Minibinder variants against 1,4-dihydroxy-2-naphthoyl-CoA hydrolase

Target, the hydrolase from Oscillatoriales: MTDLGYIYKRTIRFQDTDAAGVVYFANILAICHEAYEASLNQAGINLKSFFVNPDFAIPIVHASVDFRFPLFCGDQILIELNSEIINENSFKIQYEIGLDNSNQLIAEAITKHICINPKTRQRQPLPSAIIHWLEKA

Starting binder, 63 residues: SLIRGFKVVIFEKDGRVYMRASGIDPMGRAFEIELSYPADDPDIEEHAAQFRAYSEKVLASRQ

Co-folded model of the target and the binder:
Amino acid sequence: MTDLGYIYKRTIRFQDTDAAGVVYFANILAICHEAYEASLNQAGINLKSFFVNPDFAIPIVHASVDFRFPLFCGDQILIELNSEIINENSFKIQYEIGLDNSNQLIAEAITKHICINPKTRQRQPLPSAIIHWLEKA
Amino acid sequence: SLIRGFKVVIFEKDGRVYMRASGIDPMGRAFEIELSYPADDPDIEEHAAQFRAYSEKVLASRQ
Repeated sequence: MTDLGYIYKRTIRFQDTDAAGVVYFANILAICHEAYEASLNQAGINLKSFFVNPDFAIPIVHASVDFRFPLFCGDQILIELNSEIINENSFKIQYEIGLDNSNQLIAEAITKHICINPKTRQRQPLPSAIIHWLEKA
Repeated sequence: SLIRGFKVVIFEKDGRVYMRASGIDPMGRAFEIELSYPADDPDIEEHAAQFRAYSEKVLASRQ
């Protein structure tokens, strides 16, 4: 697992919470995706051409969240990203979610990504720019 | 397994409640979502209800 050297800061908004006043799990996954996007952008990867690319697509095929504590509107969180190349076609990102002013781990999320050819939808090798991003943090 | 093989499982293990949904979308792509919470989470029934509703909506939407 490689530390991508990126910490995403985010304040939990009222719209992120459900009727019980705690963060809805799908919104945590969306926030993790924001962090994933920010890490790519910091590495110099153009997001528009990355998500709309004629030569490759990298969809998410697995997402998980292990909650330890609830999050509420106004909480300031830090998300630290770690990566692991699974094989030539796939990788995972681990998201460690904590409060800005604490060492307490609030939640851990994982996404697994596969690289496919957009036309044939068959798995293909990860682009070199993505391998460099995953290895060099 | 099946093209419409939607499956939702909720179970408790080692002091945690797990909620897992899996299936194959109309394009043939397998997908899985898994959550876990402490078993003593005061909102566990609401989390399960939300997860079942989300899973039905997401798997039914076909994107």

The site lay along a target strand, Val61 to Phe67, which paired backbone to backbone with the binder's third strand. The binder's helix covered target Asp18, Tyr24, Phe25 and Ala26, and target Ile60 and Arg121 sat near one end of the pairing. All structures and binding outcomes here were computed, and none was tested by experiment. Each variant was made from the best design so far, called the reference.

The first variant changed proline 38 to tryptophan, at the end of the pairing strand against target Arg68. The model said the interface was about as good as before. Tryptophan kept that contact and added a hydrogen bond to the Arg68 backbone, to no evident benefit, and it was not kept.

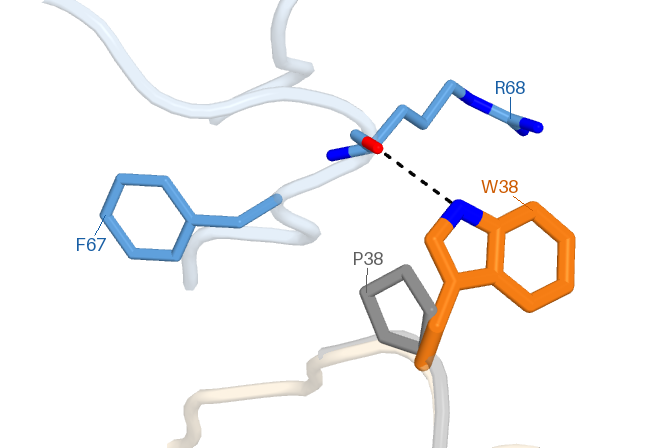
Proline 38 to tryptophan, with the old side chain gray, the new one orange, and target Phe67 and Arg68 blue. The close-ups each come from a single predicted structure, whose polar contacts are dashed; the text counts only contacts that most of the models share.

Glutamate 34 to asparagine came with glutamine 50 to arginine. The glutamate's backbone paired with target Ala63 and Val65, while the glutamine, on the helix, hydrogen-bonded to target Asp18 and rested on Tyr24. Predicted affinity went down, and both were dropped. The pairing survived and arginine formed a salt bridge with Asp18, so the contacts did not explain the loss. Asparagine's poor fit to strands may have contributed.

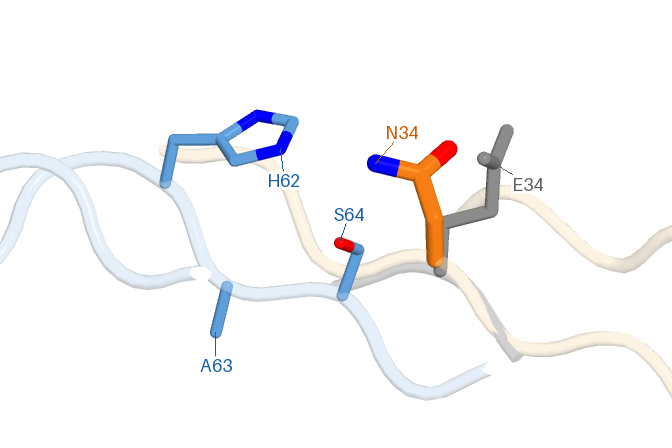
Glutamate 34 to asparagine, beside target His62, Ala63 and Ser64.

Arginine 29 to isoleucine and phenylalanine 31 to lysine altered the start of the pairing strand. The arginine lay on target Pro59 and Val61, close to Arg121, and the phenylalanine on target Ile60 and Val61. Modelled binding was stronger than the reference's, and both were carried forward. Isoleucine packed against Arg121, lysine hydrogen-bonded to the Ile60 backbone, and binder Met27 gained a backbone hydrogen bond to Arg121. Relief of repulsion between the arginines was a plausible cause, though neither mutation was tested alone.

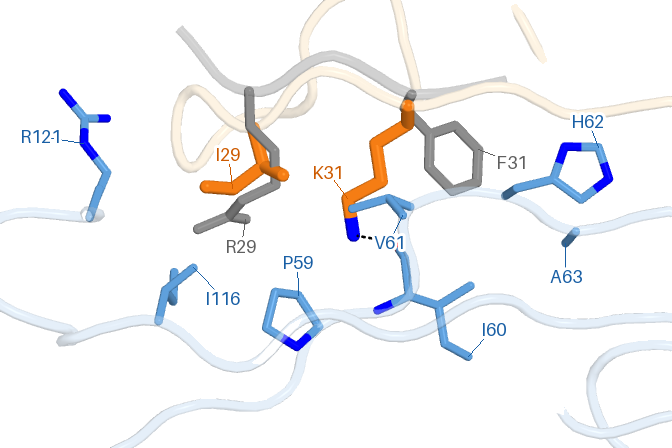
Arginine 29 to isoleucine and phenylalanine 31 to lysine, with target Pro59 to Ala63, Ile116 and Arg121.

Tyrosine 37 to glutamine replaced a strand residue lying against target Phe67. The model said this weakened the interface, so tyrosine stayed. Glutamine hardly reached Phe67, and contacts with target Asp18, Ile60 and Arg68 were lost elsewhere. A flexible polar side chain probably could not replace the packing of two aromatic rings.

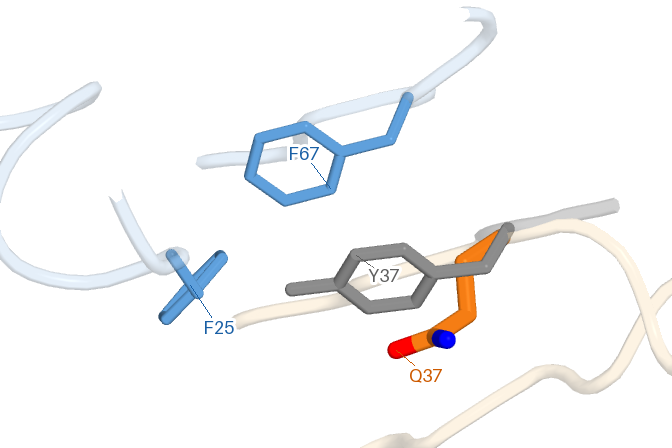
Tyrosine 37 to glutamine, with target Phe25 and Phe67.

Tyrosine 54 to valine changed a helix residue that touched target Phe25 and Ala26. Predicted affinity went up, and this became the reference. Valine kept only the Phe25 contact, while binder Glu32 and Asp43 gained packing on target His62 and Ala20, respectively, and binder Lys31 lost its hydrogen bond. The smaller side chain may have let the helix settle better.

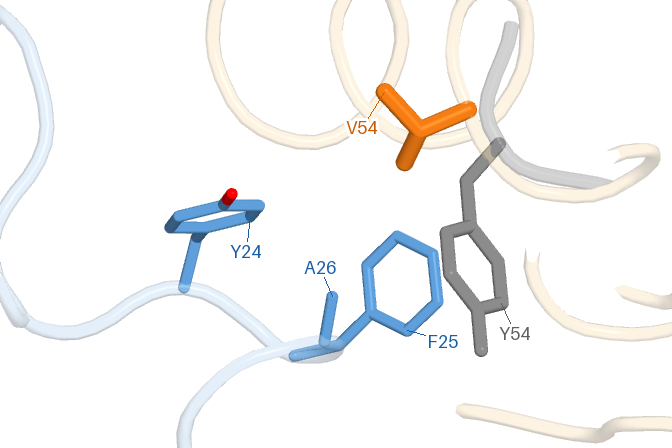
Tyrosine 54 to valine, facing target Tyr24, Phe25 and Ala26.

Glutamate 46 to arginine reversed a negative charge on the helix near target Asp18. Computed binding was on par with the reference, which stood. Arginine made a salt bridge with Asp18 and touched target Ala20, but the packing by binder Glu32 and Asp43 lapsed, perhaps cancelling any gain.

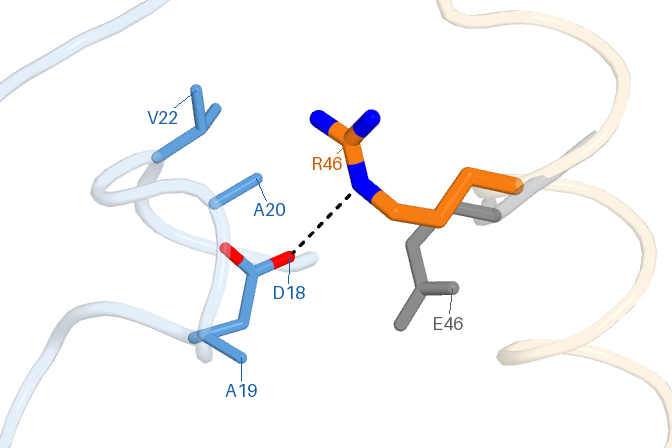
Glutamate 46 to arginine, near target Asp18, Ala19, Ala20 and Val22.

Valine 54 to glycine was paired with arginine 62 to leucine. The valine sat on target Phe25, and the arginine, in the binder's tail, only grazed target Phe51. The model said the pair strengthened the interface, and it became the reference. Leucine packed against target Ile60, glycine made little contact, and binder Ile33 and Val58 reached target Ala63 and Ala26, respectively. A nonpolar tail anchor, a closer helix, or both could have been responsible.

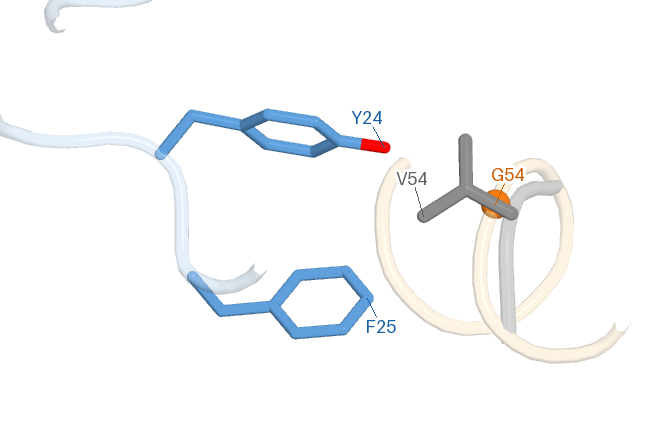
Valine 54 to glycine, opposite target Tyr24 and Phe25.

Next came leucine 35 to isoleucine, on the strand against target Phe25 and Val65, and glutamine 50 to glutamate, against target Asp18 and Tyr24. Predicted affinity held steady, and neither was kept. Isoleucine lost Val65, and glutamate traded the Asp18 hydrogen bond for a like-charge approach. New contacts between binder Glu46 and target Ala20 may have compensated.

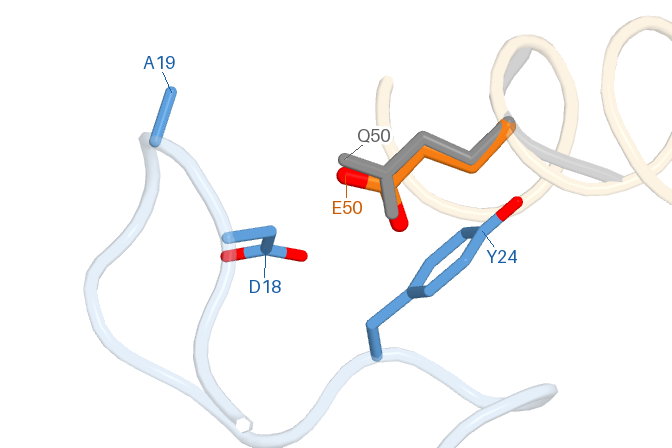
Glutamine 50 to glutamate, with target Asp18, Ala19 and Tyr24.

Glutamate 32 to tryptophan and glutamine 50 to asparagine changed the hydrogen-bond partners of target His62 and Asp18, respectively. Modelled binding matched the reference, which was retained. Both new residues still bonded to those partners and the strand pairing held, which probably explained the tolerance.

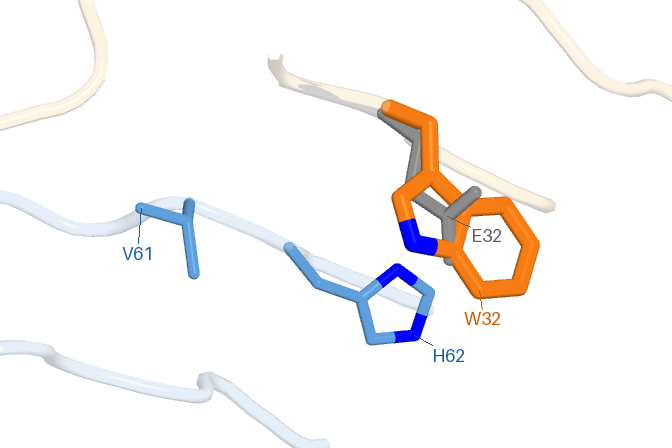
Glutamate 32 to tryptophan, beside target Val61 and His62.

Isoleucine 29 to tyrosine came with glutamine 63 to phenylalanine. In this reference the isoleucine only brushed the target around Ile114 and Ile116, as did the terminal glutamine around His33 and Phe51. The model rated the interface about the same, and neither was adopted. Tyrosine packed against target Ile114, Ile116 and Arg121, and phenylalanine against target Phe51 and Pro59. Extra contact at this edge apparently added little.

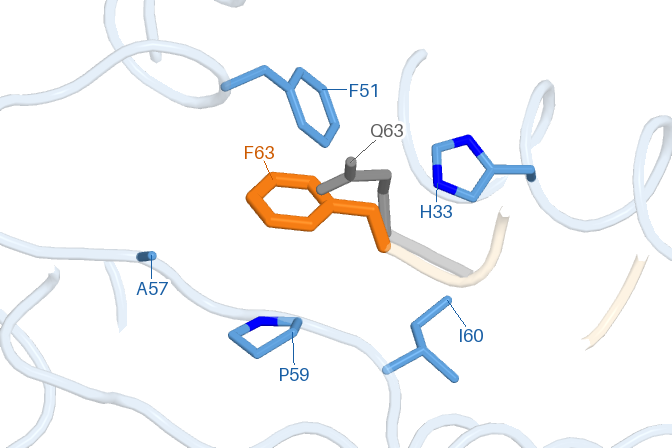
Glutamine 63 to phenylalanine, among target His33, Phe51, Pro59 and Ile60.

Glutamate 34 to histidine removed a like charge near target Asp66, while phenylalanine 51 to leucine changed a helix contact with target Phe25. Expected affinity stayed level, so the reference stood. Histidine kept the backbone pairing and lay against target His62 and Ser64. Leucine still met Phe25, suggesting that a ring was not essential there.

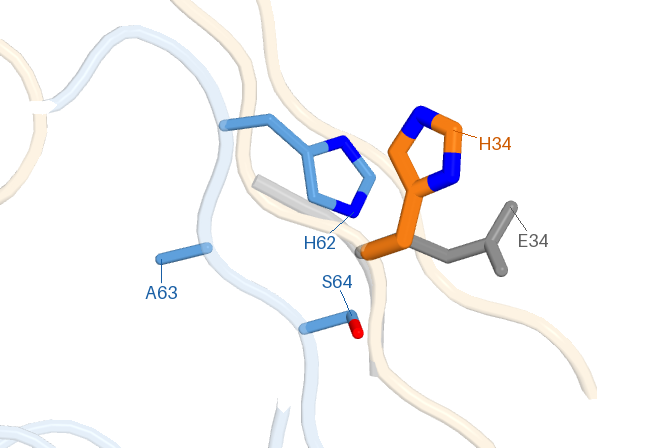
Glutamate 34 to histidine, with target His62, Ala63 and Ser64.

Glycine 28 to tryptophan, at the fringe of target Arg121, accompanied leucine 35 to valine, over target Phe25 and Val65. Computed binding was comparable to the reference's, and neither was carried forward. Tryptophan scarcely met the target, and valine, a nonpolar residue suited to strands, preserved both of leucine's contacts.

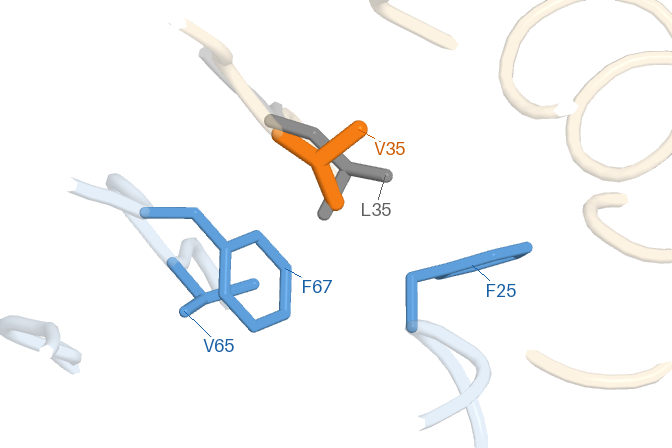
Leucine 35 to valine, with target Phe25, Val65 and Phe67.

Proline 26 to alanine altered a loop residue that skimmed target Arg121, and glutamine 50 to arginine altered the contact with target Asp18 and Tyr24. The model said the interface was no better or worse, and the reference remained. Alanine made no lasting contact and arginine kept only Tyr24, so the Asp18 hydrogen bond seemed dispensable.

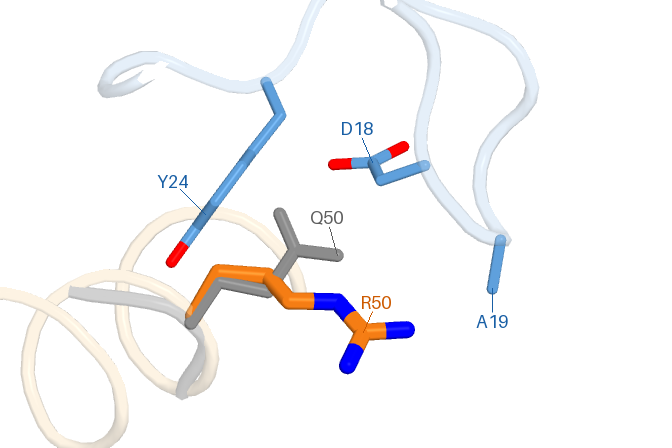
Glutamine 50 to arginine, near target Asp18, Ala19 and Tyr24.

Methionine 27 to serine and glutamate 32 to threonine shortened residues that packed against and hydrogen-bonded to target Arg121 and His62, respectively. Predicted affinity held, and the reference was unchanged. Each new residue made a hydrogen bond to the same partner without the packing, which presumably mattered little.

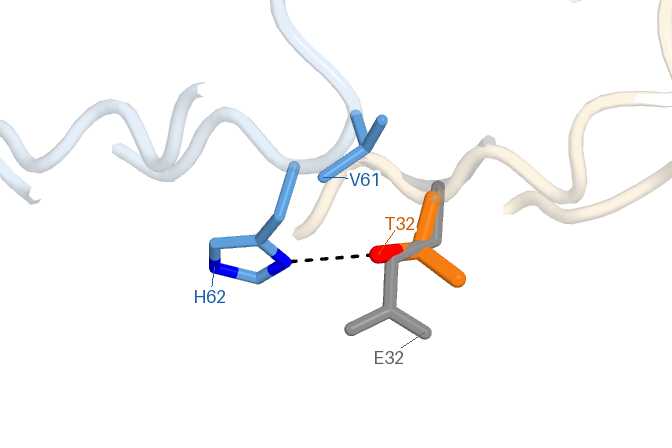
Glutamate 32 to threonine, beside target Val61 and His62.

Histidine 47 to tyrosine and glycine 54 to aspartate both lay on the helix. The histidine had faint contact with target Asp18 and Val22, the glycine with target Tyr24 and Phe25. Modelled binding was on par with the reference, and neither was kept. Tyrosine stayed marginal, while aspartate touched both target rings and hydrogen-bonded to Tyr24. Position 54 evidently had room for a short side chain.

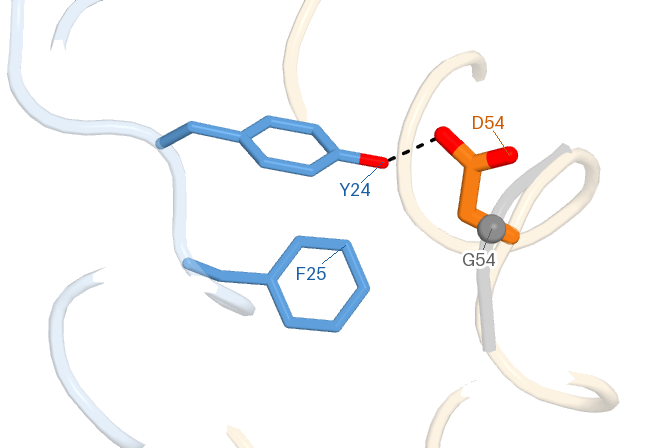
Glycine 54 to aspartate, facing target Tyr24 and Phe25.

Glutamate 34 to glutamine, near target Asp66, was combined with glutamine 50 to arginine, on target Asp18 and Tyr24. The model found the interface equally good, leaving the reference in place. The new glutamine kept the pairing without the charge repulsion, and arginine touched only Tyr24. This cast suspicion on asparagine 34 in the earlier pair, although the reference had changed since.

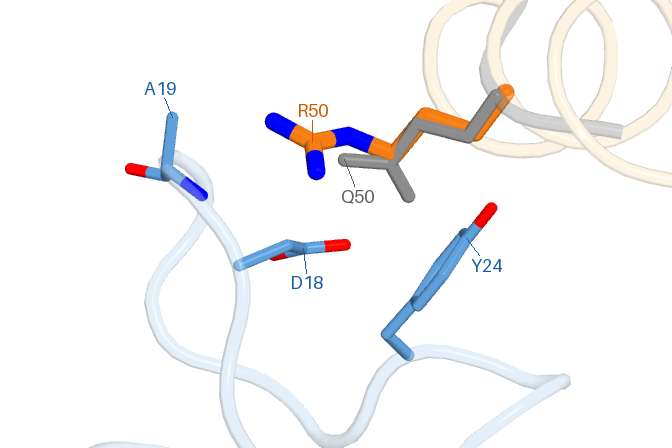
Glutamine 50 to arginine, with target Asp18, Ala19 and Tyr24.

Proline 38 to glutamate and glutamate 46 to isoleucine changed residues now in only light contact, the first with target Phe67 and Arg68, the second with target Ala19 and Ala20. Predicted affinity hardly moved, and neither was retained. Isoleucine packed against Ala20 and the new glutamate stayed peripheral, suggesting that neither position bore much load.

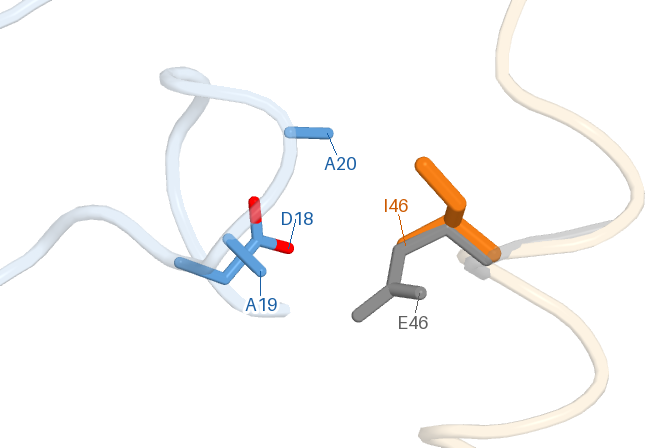
Glutamate 46 to isoleucine, near target Asp18, Ala19 and Ala20.

Leucine 35 to isoleucine was also tried alone, at the contact with target Phe25 and Val65. Computed binding was level with the reference, so leucine stayed. Isoleucine again lost Val65, and nonpolar contact with Phe25 appeared to suffice.

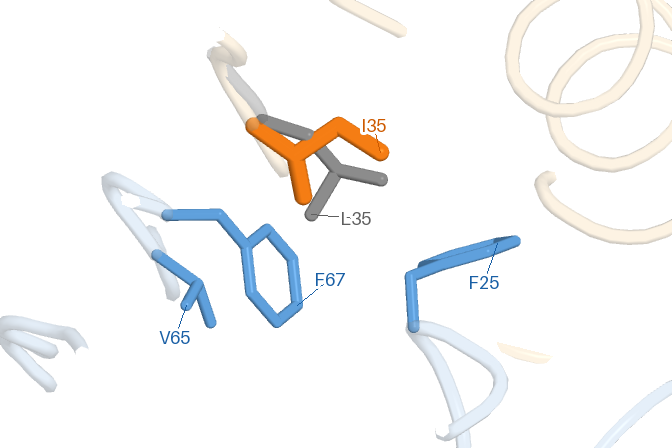
Leucine 35 to isoleucine, with target Phe25, Val65 and Phe67.

Aspartate 43 to asparagine neutralized a loop residue resting on target Ala20. The model said the interface remained about as strong, and the mutation was not kept. Asparagine only grazed target Ala20 and Val22, so neither the charge nor the packing seemed important.

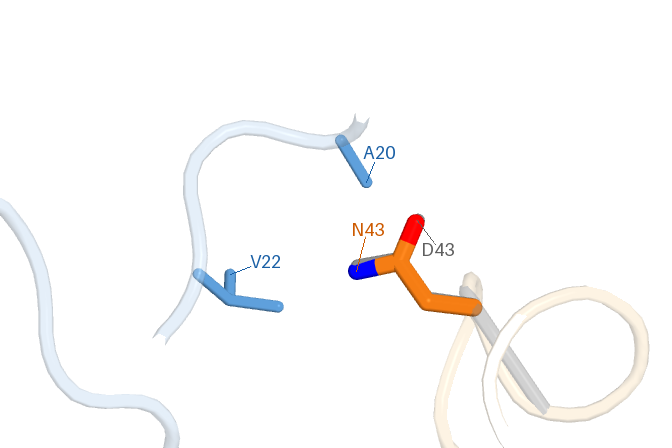
Aspartate 43 to asparagine, beside target Ala20 and Val22.

The best design carried arginine 29 to isoleucine, phenylalanine 31 to lysine, tyrosine 54 to glycine and arginine 62 to leucine. Its predicted binding was far better than the start's, and its interface was modelled with confidence.

Final binder: SLIRGFKVVIFEKDGRVYMRASGIDPMGIAKEIELSYPADDPDIEEHAAQFRAGSEKVLASLQ

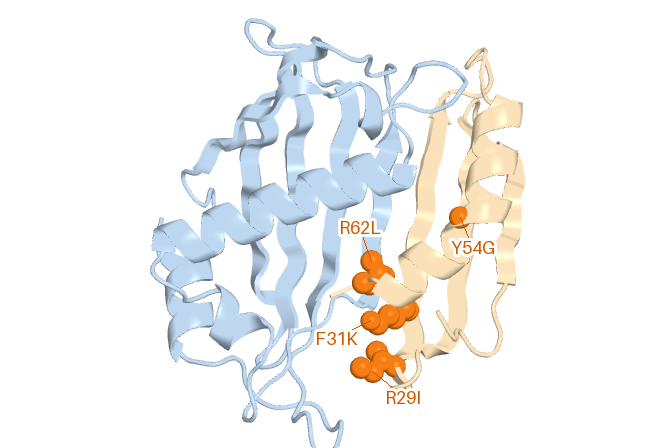
The final complex, with the target pale blue, the binder pale orange and side chains that differ from the start as orange spheres.

Overall, the predictions favored a strand paired with target Val61 to Phe67 through the backbones of binder residues 32, 34 and 36, with some freedom of side chain at 32 and 34. They favored aromatic binder Tyr37 against target Phe67, and nonpolar residues at binder positions 35, 51 and 58 around target Phe25. Position 54 did best when small. A nonpolar residue at 62 by target Ile60, and an uncharged one at 29 near target Arg121 together with lysine at 31, were also favored, though only as parts of paired mutations. The things to avoid were a residue as bulky as tyrosine at 54, loss of the ring at 37, and possibly asparagine at 34. Salt bridges to target Asp18 and added aromatics at the edges brought no predicted gain.